A phenylalanine sits at the tip of a strand in the target, a VOC domain-containing protein, just before the chain turns into a loop bearing a glutamate. The antibody Fv we will work on is modelled around this turn. All structures and outcomes here are computed predictions, which real binding may not follow.

Target sequence: MDIKLSQCFIAVDDHEAALGFYRDALGLEVRNDVGFEGMRWVTLGSPTQPEVEVVLEPPVADPGATDADRQAAAELLAKGLLRAVNFRTADCDATFEQIRASGADVLQEPMDQPYGVRDCAFRDPAGNMVRFAQPRK

Starting antibody: VH: EVQLVQSGAEVKKPGSSVKVSCKASGYTFTDHYISWVRQAPGQGLEWMGVISPRYGITNYAQKFQGRVTITADESTSTAYMELSSLRSEDTAVYYCARERRKDDDDKRYWGQGTLVTVSS VL: NFMLTQPHSVSESPGKTVTISCTRSSGSIGRLYVQWYQQRPGSAPTTVIYENNKRPSGVPDRFSGSIDSSSNSASLTISGLKTEDEADYYCQSFDSFEQAYVFGGGTKLTVL

Backbone model:
């Protein structure tokens, strides 16, 4: 069996705000941008990692979802309880300062972890946790 | 009133290219996606691709990948579809369509269609 | 991509009711919204149903849309058929994995 990860999906509630974070602050490139019935899917990827993509998707695209489901999803998203995404970085402190300068919401300043990484974390505009980890040797 | 006005009918030879224009009016051009759909004589609707005019980002149906190019010119509020290496089976009416936005629209708006005939 | 399969043709008398099916080949029909378009000869398509079962302004309430999860299909129902309803009808949905629009093959409605 030869399978490879190609795409992961992250729910966002405002795609333009999310692009301010993922494209403008993080430097990911937009590879696809498609609308359907007022919903939007934006595909992003790192210039140095062409095989793997992150898709910014609507929080609830399923037409069968109730108003209560949509409300619950919106609340969980805003609290950062739906998704987390980890990125690897060669320099956690430099990455942190660059993203912090964009005005992103800081969840964790750079720190050394007992399990051998130095990492930091931000909240994207939708509420998702986004972590940046520098491996320690 | 939202209007999409397409360029006129064209007759082309096999192996050549065609570029169809779609001029939009009655709304903010960069706020809506523009898609292209074709219909061969007596056949159904076939999606070709879509463009985000704000960013110029395109997504093409796999069948047309490598032969179709969709562009948008914000300054003239005009989208273009170019199909290269034409064959007789590319004879069709080509439509542009403005995609709806949830909560703002209740329908997709279509251009009048452009007949492209490919004959030897 | 999944496919949307429609009957090639249907016919019915004025005043009667017709239902046009749109069956999805893989994955759930309820996954994303289904739209329905009417196309009269020589004209561009127009929307008669959006978001599974909503009608645009100006579309008569005798047009209705529904989803049937057990048969994995969407349906367009036209009651009180009129001769002006004679047209081709297309369903349409979206493949969010391929990020591609999917049209049904179309159904020719004849009003006899």
């Amino acid at each position: 069996m030869d399978i490879k990860l190609s795409q992961c999906f992250i729910a966002v509630d405002d795609h333009e705000a999310a692009l301010g974070f993922y494209r403008d602050a993080l430097g990911l490139e937009v590879r696809n941008d498609v609308g359907f019935e007022g919903m939007r899917w934006v595909t992003l990827g790192s210039p140095t990692q062409p095989e793997v993509e992150v898709v910014l998707e609507p929080p609830v695209a399923d037409p069968g979802a109730t108003d209560a489901d949509r409300q619950a999803a919106a609340e969980l998203l805003a609290k950062g309880l739906l998704r987390a995404v980890n990125f690897r970085t060669a320099d956690c402190d430099a990455t942190f300062e660059q993203i912090r300068a964009s005005g992103a919401d800081v969840l964790q300043e750079p720190m050394d972890q007992p399990y051998g990484v130095r990492d930091c974390a931000f909240r994207d505009p939708a509420g998702n946790m986004v972590r940046f980890a520098q491996p320690r040797k | 009133e939202v209007q999409l006005v397409q360029s006129g009918a064209e007759v082309k030879k096999p192996g050549s290219s065609v570029k169809v224009s779609c001029k939009a009016s009655g709304y903010t051009f960069t706020d809506h996606y523009i898609s292209w759909v074709r219909q061969a004589p007596g056949q159904g609707l076939e999606w070709m691709g879509v463009i985000s005019p704000r960013y110029g980002i395109t997504n093409y149906a796999q069948k047309f990948q490598g032969r179709v190019t969709i562009t948008a010119d914000e300054s003239t509020s005009t989208a273009y579809m170019e199909l290269s290496s034409l064959r007789s089976e590319d004879t069709a009416v080509y439509y542009c369509a403005r995609e709806r936005r949830k909560d703002d629209d209740d329908k997709r708006y279509w251009g009048q269609g452009t007949l492209v005939t490919v004959s030897s | 991509n999944f496919m949307l399969t429609q009957p090639h043709s249907v016919s019915e008398s004025p005043g009667k009711t017709v239902t046009i099916s749109c069956t999805r080949s893989s994955g759930s029909i309820g996954r994303l919204y289904v739209q329905w378009y009417q196309q009269r000869p020589g004209s561009a398509p127009t929307t008669v149903i959006y978001e599974n079962n909503k009608r645009p302004s100006g579309v008569p309430d005798r047009f209705s849309g529904s989803i049937d999860s057990s048969s994995n299909s969407a349906s367009l129902t036209i009651s009180g058929l009129k001769t002006e309803d004679e047209a081709d009808y297309y369903c349409q949905s979206f493949d969010s994995f391929e990020q591609a629009y999917v049209f049904g093959g179309g159904t020719k409605l004849t009003v006899l």

Antibody residues carry HC for the heavy chain or LC for the light chain, and residues without either label belong to the target. Numbering runs sequentially along each chain, with no antibody scheme applied.

At the start, the phenylalanine, F36, lies against the LC loops. The first and second HC loops cover the strand around D33 and V34, while the third reaches the glutamate, E37. We compare each mutant with the baseline, meaning the best design so far.

Begin with Y to K at position 101 of the LC. This tyrosine, in the third LC loop, rests on F36 and hydrogen bonds to the backbone of G35. Here's my read on the prediction: probably a gain in affinity. The lysine gives up the hydrogen bond but stays against F36, which HC W47 now also touches. Farther away, HC Y55 switches its hydrogen bond from E16 to R23. A slimmer, positive side chain may let the antibody settle better near the acidic turn. The substitution joins the baseline.

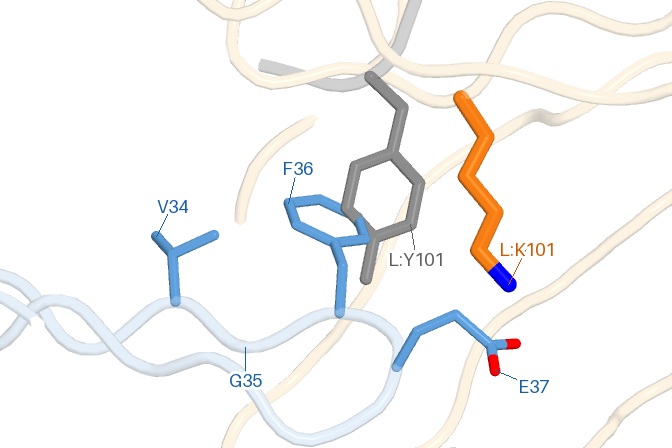
Y to K at LC position 101 beside target V34, G35, F36 and E37, with the old side chain gray, the new one orange and the target residues blue. Dashes in these pictures mark polar contacts in a single prediction; the text counts only contacts that most of the models share.

Next comes V to I at position 50 of the HC, in its second loop, where the valine now touches F36. Introduced into this binder, the substitution is predicted to improve binding. Isoleucine keeps that contact, and HC K102 picks up a hydrogen bond to the backbone of D13. The extra carbon plausibly fills the space beside the ring more snugly. We carry it forward.

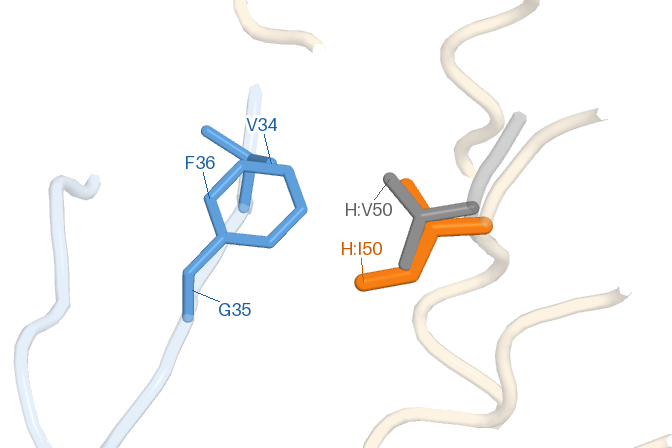
V to I at HC position 50, with target V34, G35 and F36.

Consider S to Y at position 96 of the LC. In the baseline, this third-loop serine has no lasting contact with the target. Once tyrosine is in the sequence, affinity is expected to be lower. The new ring reaches W41, but HC W47 and HC I50 lose F36, and HC N59 loses its hydrogen bond to N32. In this background, making the new contact may shift the antibody off others, so the serine stays.

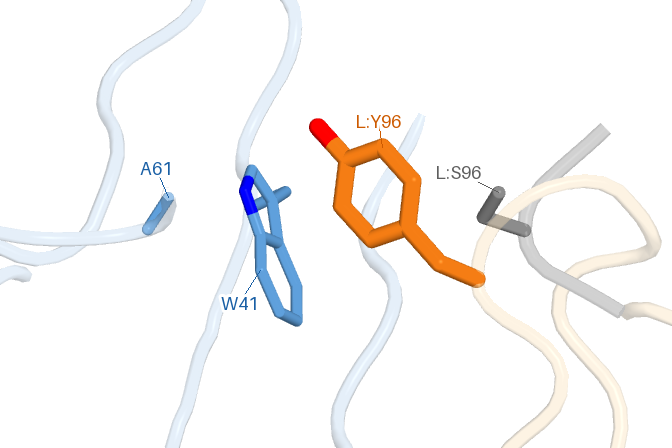
S to Y at LC position 96, with target W41 and A61.

Now take Q to Y at position 35 of the LC, a first-loop glutamine lying against E37. My read on this mutant is probably no real difference in predicted affinity. Tyrosine also lies against E37, while LC F94 loses its contact with that residue. It looks like an even exchange, and the baseline keeps glutamine.

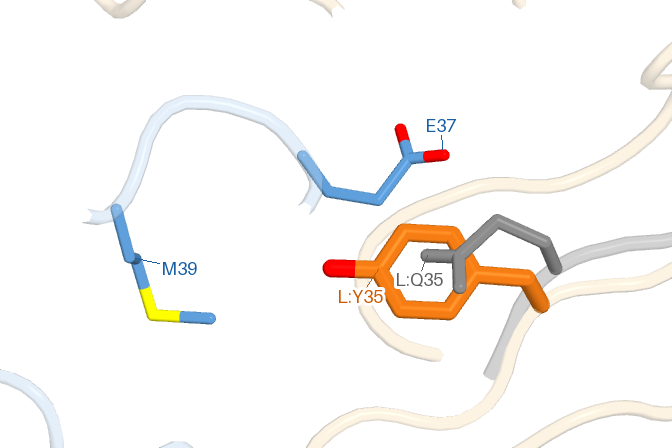
Q to Y at LC position 35, with target E37 and M39.

In the third HC loop, R to G at position 108 replaces an arginine that forms a salt bridge with E37. In this binder, the substitution is predicted to impair binding severely. Glycine makes no steady contact, and HC N59 loses its hold on N32 and V34. Removing a positive partner for the glutamate is the likely cost, though glycine may also loosen the base of the loop. The arginine is retained.

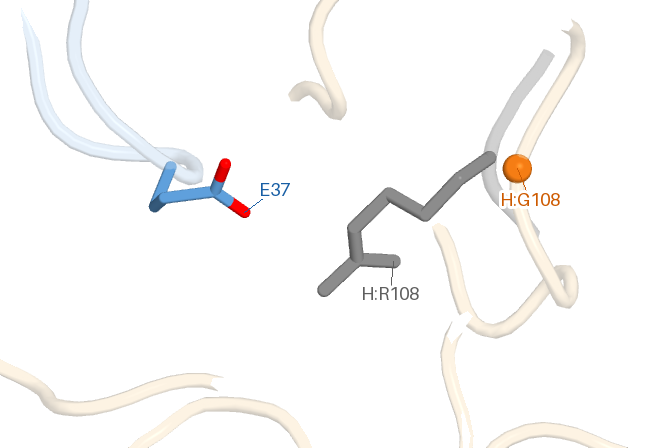
R to G at HC position 108, with target E37.

Another mutant has K to M at position 101 of the LC, where the lysine leans on F36. With methionine in place, computed affinity is lower. Methionine fails to stay on the target, HC W47 and HC I50 come off F36, and the hydrogen bond from HC N59 to N32 disappears. The two side chains are similar in length, which suggests that lysine's charged end matters, although it shows no salt bridge with the target. We keep lysine.

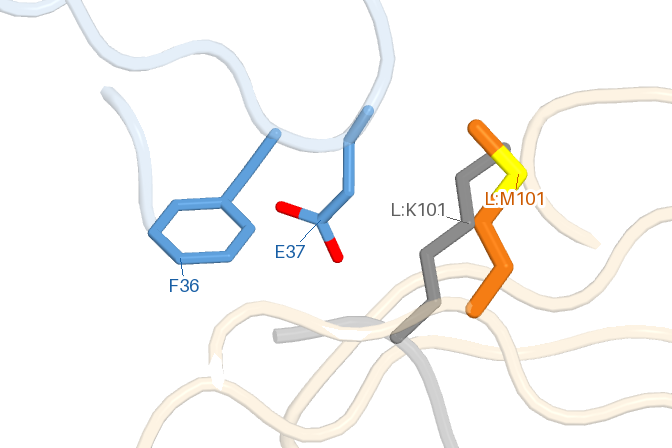
K to M at LC position 101, with target F36 and E37.

Turn to Y to I at position 55 of the HC. This second-loop tyrosine hydrogen bonds to R23, on a target helix, and rests against V30 and D33. I read the prediction as a probable loss in affinity. Isoleucine only grazes V30 and D33, and its side chain cannot make the hydrogen bond. HC I57 gains a contact with V30, apparently too little to compensate. Spanning helix and strand seems to take tyrosine's reach and hydroxyl, and the baseline stands.

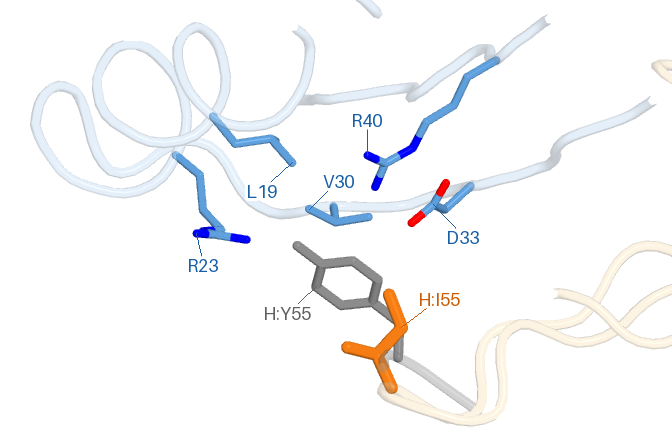
Y to I at HC position 55, with target L19, R23, V30, D33 and R40.

Back in the third LC loop, try Q to Y at position 99, where glutamine hydrogen bonds to N32. When introduced here, tyrosine is predicted to improve binding. It trades the hydrogen bond for contact with V34 and W41, while LC Y33 slips off P63. Covering these hydrophobic side chains with a ring is probably worth more than a polar bond for which water competes. This mutant becomes the baseline.

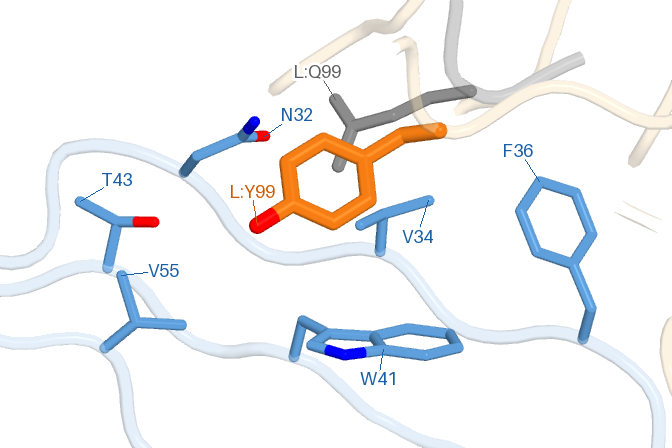
Q to Y at LC position 99, with target residues including N32, V34, F36 and W41.

Next door is A to S at position 100 of the LC, where alanine just brushes F36. Once serine is in the sequence, expected affinity is essentially unchanged. Serine brushes F36 just as lightly, and its hydroxyl appears to find no partner on the target. Alanine remains.

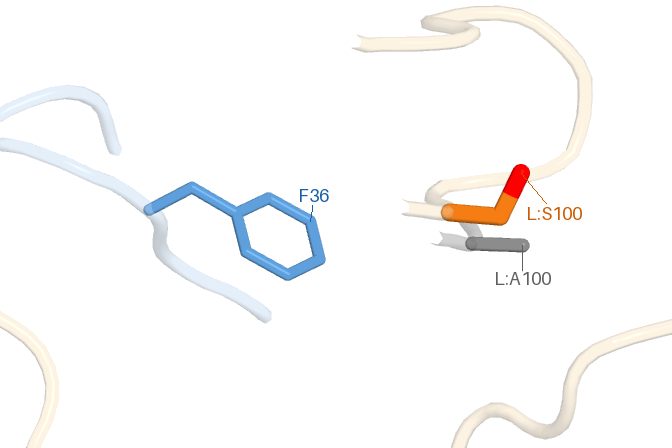
A to S at LC position 100, with target F36.

We revisit S to Y at position 96 of the LC, now with LC Y99 in the same loop. The serine still has no lasting target contact. My read on the prediction this time: probably no real difference. The tyrosine only skims W41, and the other contacts survive. Perhaps LC Y99, already on W41, leaves the added ring little chance to pull on the interface. The same substitution was unfavorable earlier, so its effect depends on the surrounding sequence. We stay with serine.

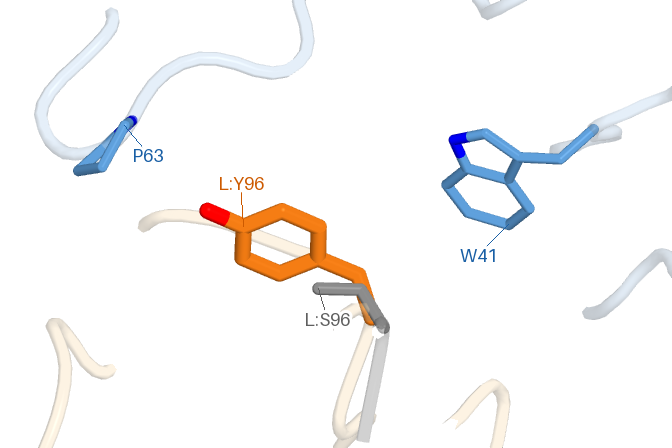
S to Y at LC position 96, with target W41 and P63.

In the first HC loop, take Y to K at position 33. The tyrosine lies across D33, V34, G35 and R40, hydrogen bonding to D33 and R40. Placed in this binder, lysine is predicted to impair binding greatly. The antibody can no longer be positioned reliably on the target, so there are no new contacts to interpret. The tyrosine probably anchors the complex, and a flexible lysine would lose its flat surface while bringing positive charge near R40. The substitution is dropped.

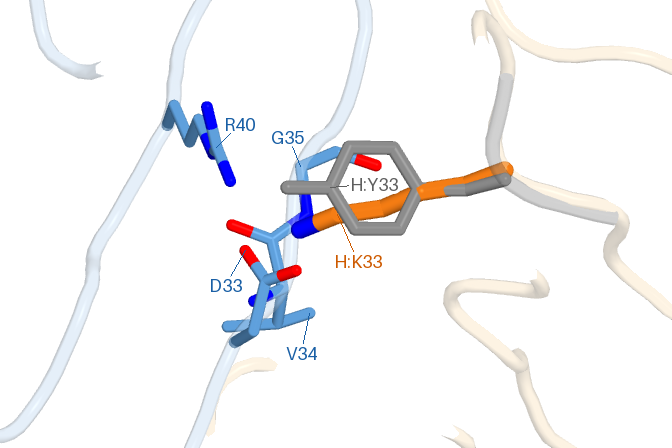
Y to K at HC position 33, laid onto the baseline's pose, with target D33, V34, G35 and R40.

Now try I to L at position 50 of the HC, where isoleucine touches both V34 and F36. With leucine in the sequence, modelled affinity is about the same. Leucine touches the same residues. Together with the valine comparison, this suggests that hydrophobic size matters more here than where the side chain branches. Isoleucine stays in the baseline.

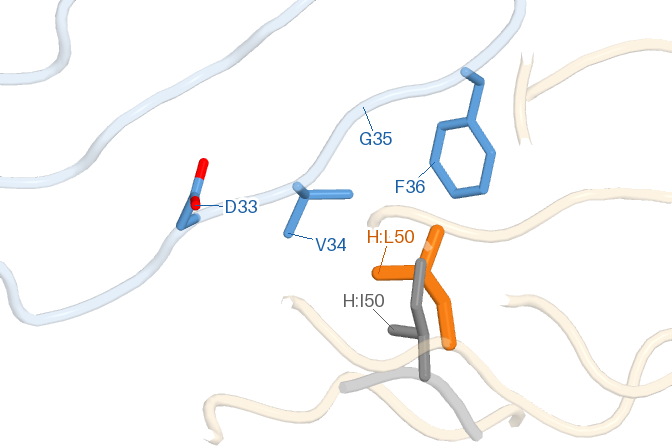
I to L at HC position 50, with target D33, V34, G35 and F36.

Consider R to L at position 101 of the HC, a third-loop arginine in glancing contact with G38. My read is that predicted affinity probably does not move. Leucine meets G38 just as faintly, and HC N59 loses contact with V34. Unlike HC R108, this arginine has no salt bridge to the target, which may explain why its charge is dispensable. The baseline is unchanged.

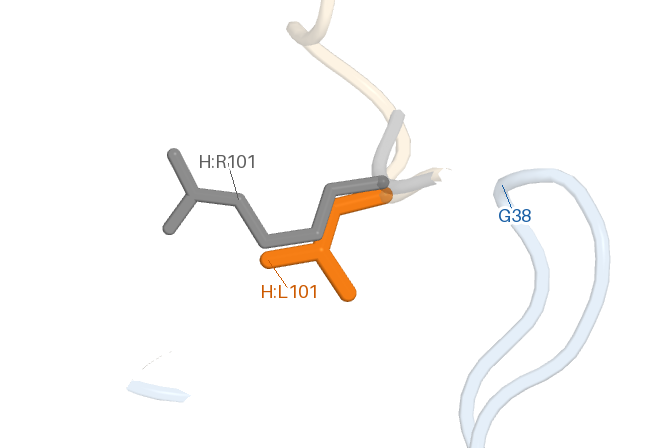
R to L at HC position 101, with target G38.

Return to the glutamine resting on E37, with Q to R at position 35 of the LC. When introduced into this binder, arginine is predicted to impair binding sharply. It does form a salt bridge with E37, and LC Y33 and HC I57 gain contacts. However, HC W47 loses F36, and HC I50 loses both V34 and F36. Since tyrosine is tolerated here, bulk alone is an unlikely cause. Accommodating a long, charged side chain may instead draw the turn away from its hydrophobic seat. Glutamine is kept.

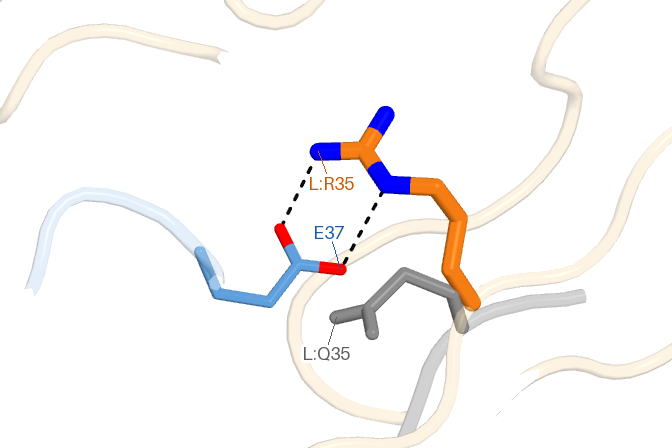
Q to R at LC position 35, with target E37.

The best design overall combines Y to K at LC position 101, V to I at HC position 50 and Q to Y at LC position 99. It is predicted to bind far better than the starting antibody, with a confidently modelled interface.

Final antibody: VH: EVQLVQSGAEVKKPGSSVKVSCKASGYTFTDHYISWVRQAPGQGLEWMGIISPRYGITNYAQKFQGRVTITADESTSTAYMELSSLRSEDTAVYYCARERRKDDDDKRYWGQGTLVTVSS VL: NFMLTQPHSVSESPGKTVTISCTRSSGSIGRLYVQWYQQRPGSAPTTVIYENNKRPSGVPDRFSGSIDSSSNSASLTISGLKTEDEADYYCQSFDSFEYAKVFGGGTKLTVL

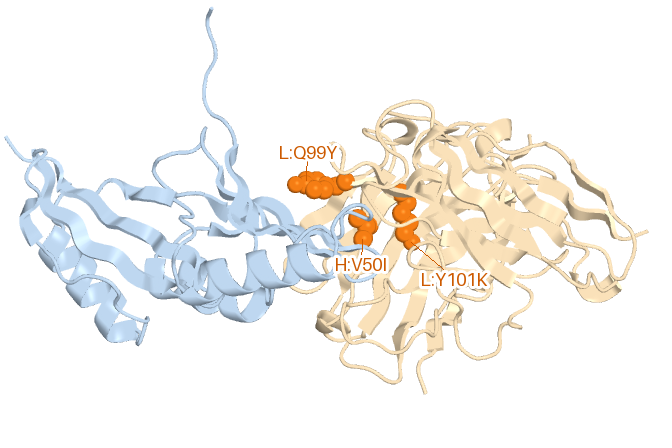
The whole final complex, with the target pale blue, the antibody pale orange and the side chains that differ from the start as orange spheres.

For this target, the predictions favor a close hydrophobic fit around V34, F36 and W41. That means isoleucine or leucine at HC position 50 alongside HC W47 and LC F94, tyrosine at LC position 99, and lysine at LC position 101 in preference to tyrosine or methionine. They also favor tyrosines that both pack and hydrogen bond, with HC Y33 reaching D33 and R40, and HC Y55 reaching R23. E37 is best served by the positive charges of HC R100 and HC R108, with a neutral residue at LC position 35.

The substitutions tried at the lightly touching LC position 100 and HC position 101 offer no predicted benefit. The predictions argue against stripping away the HC tyrosines or the HC R108 salt bridge, and against any new contact, even an attractive charge pair, that costs the HC its grip on F36.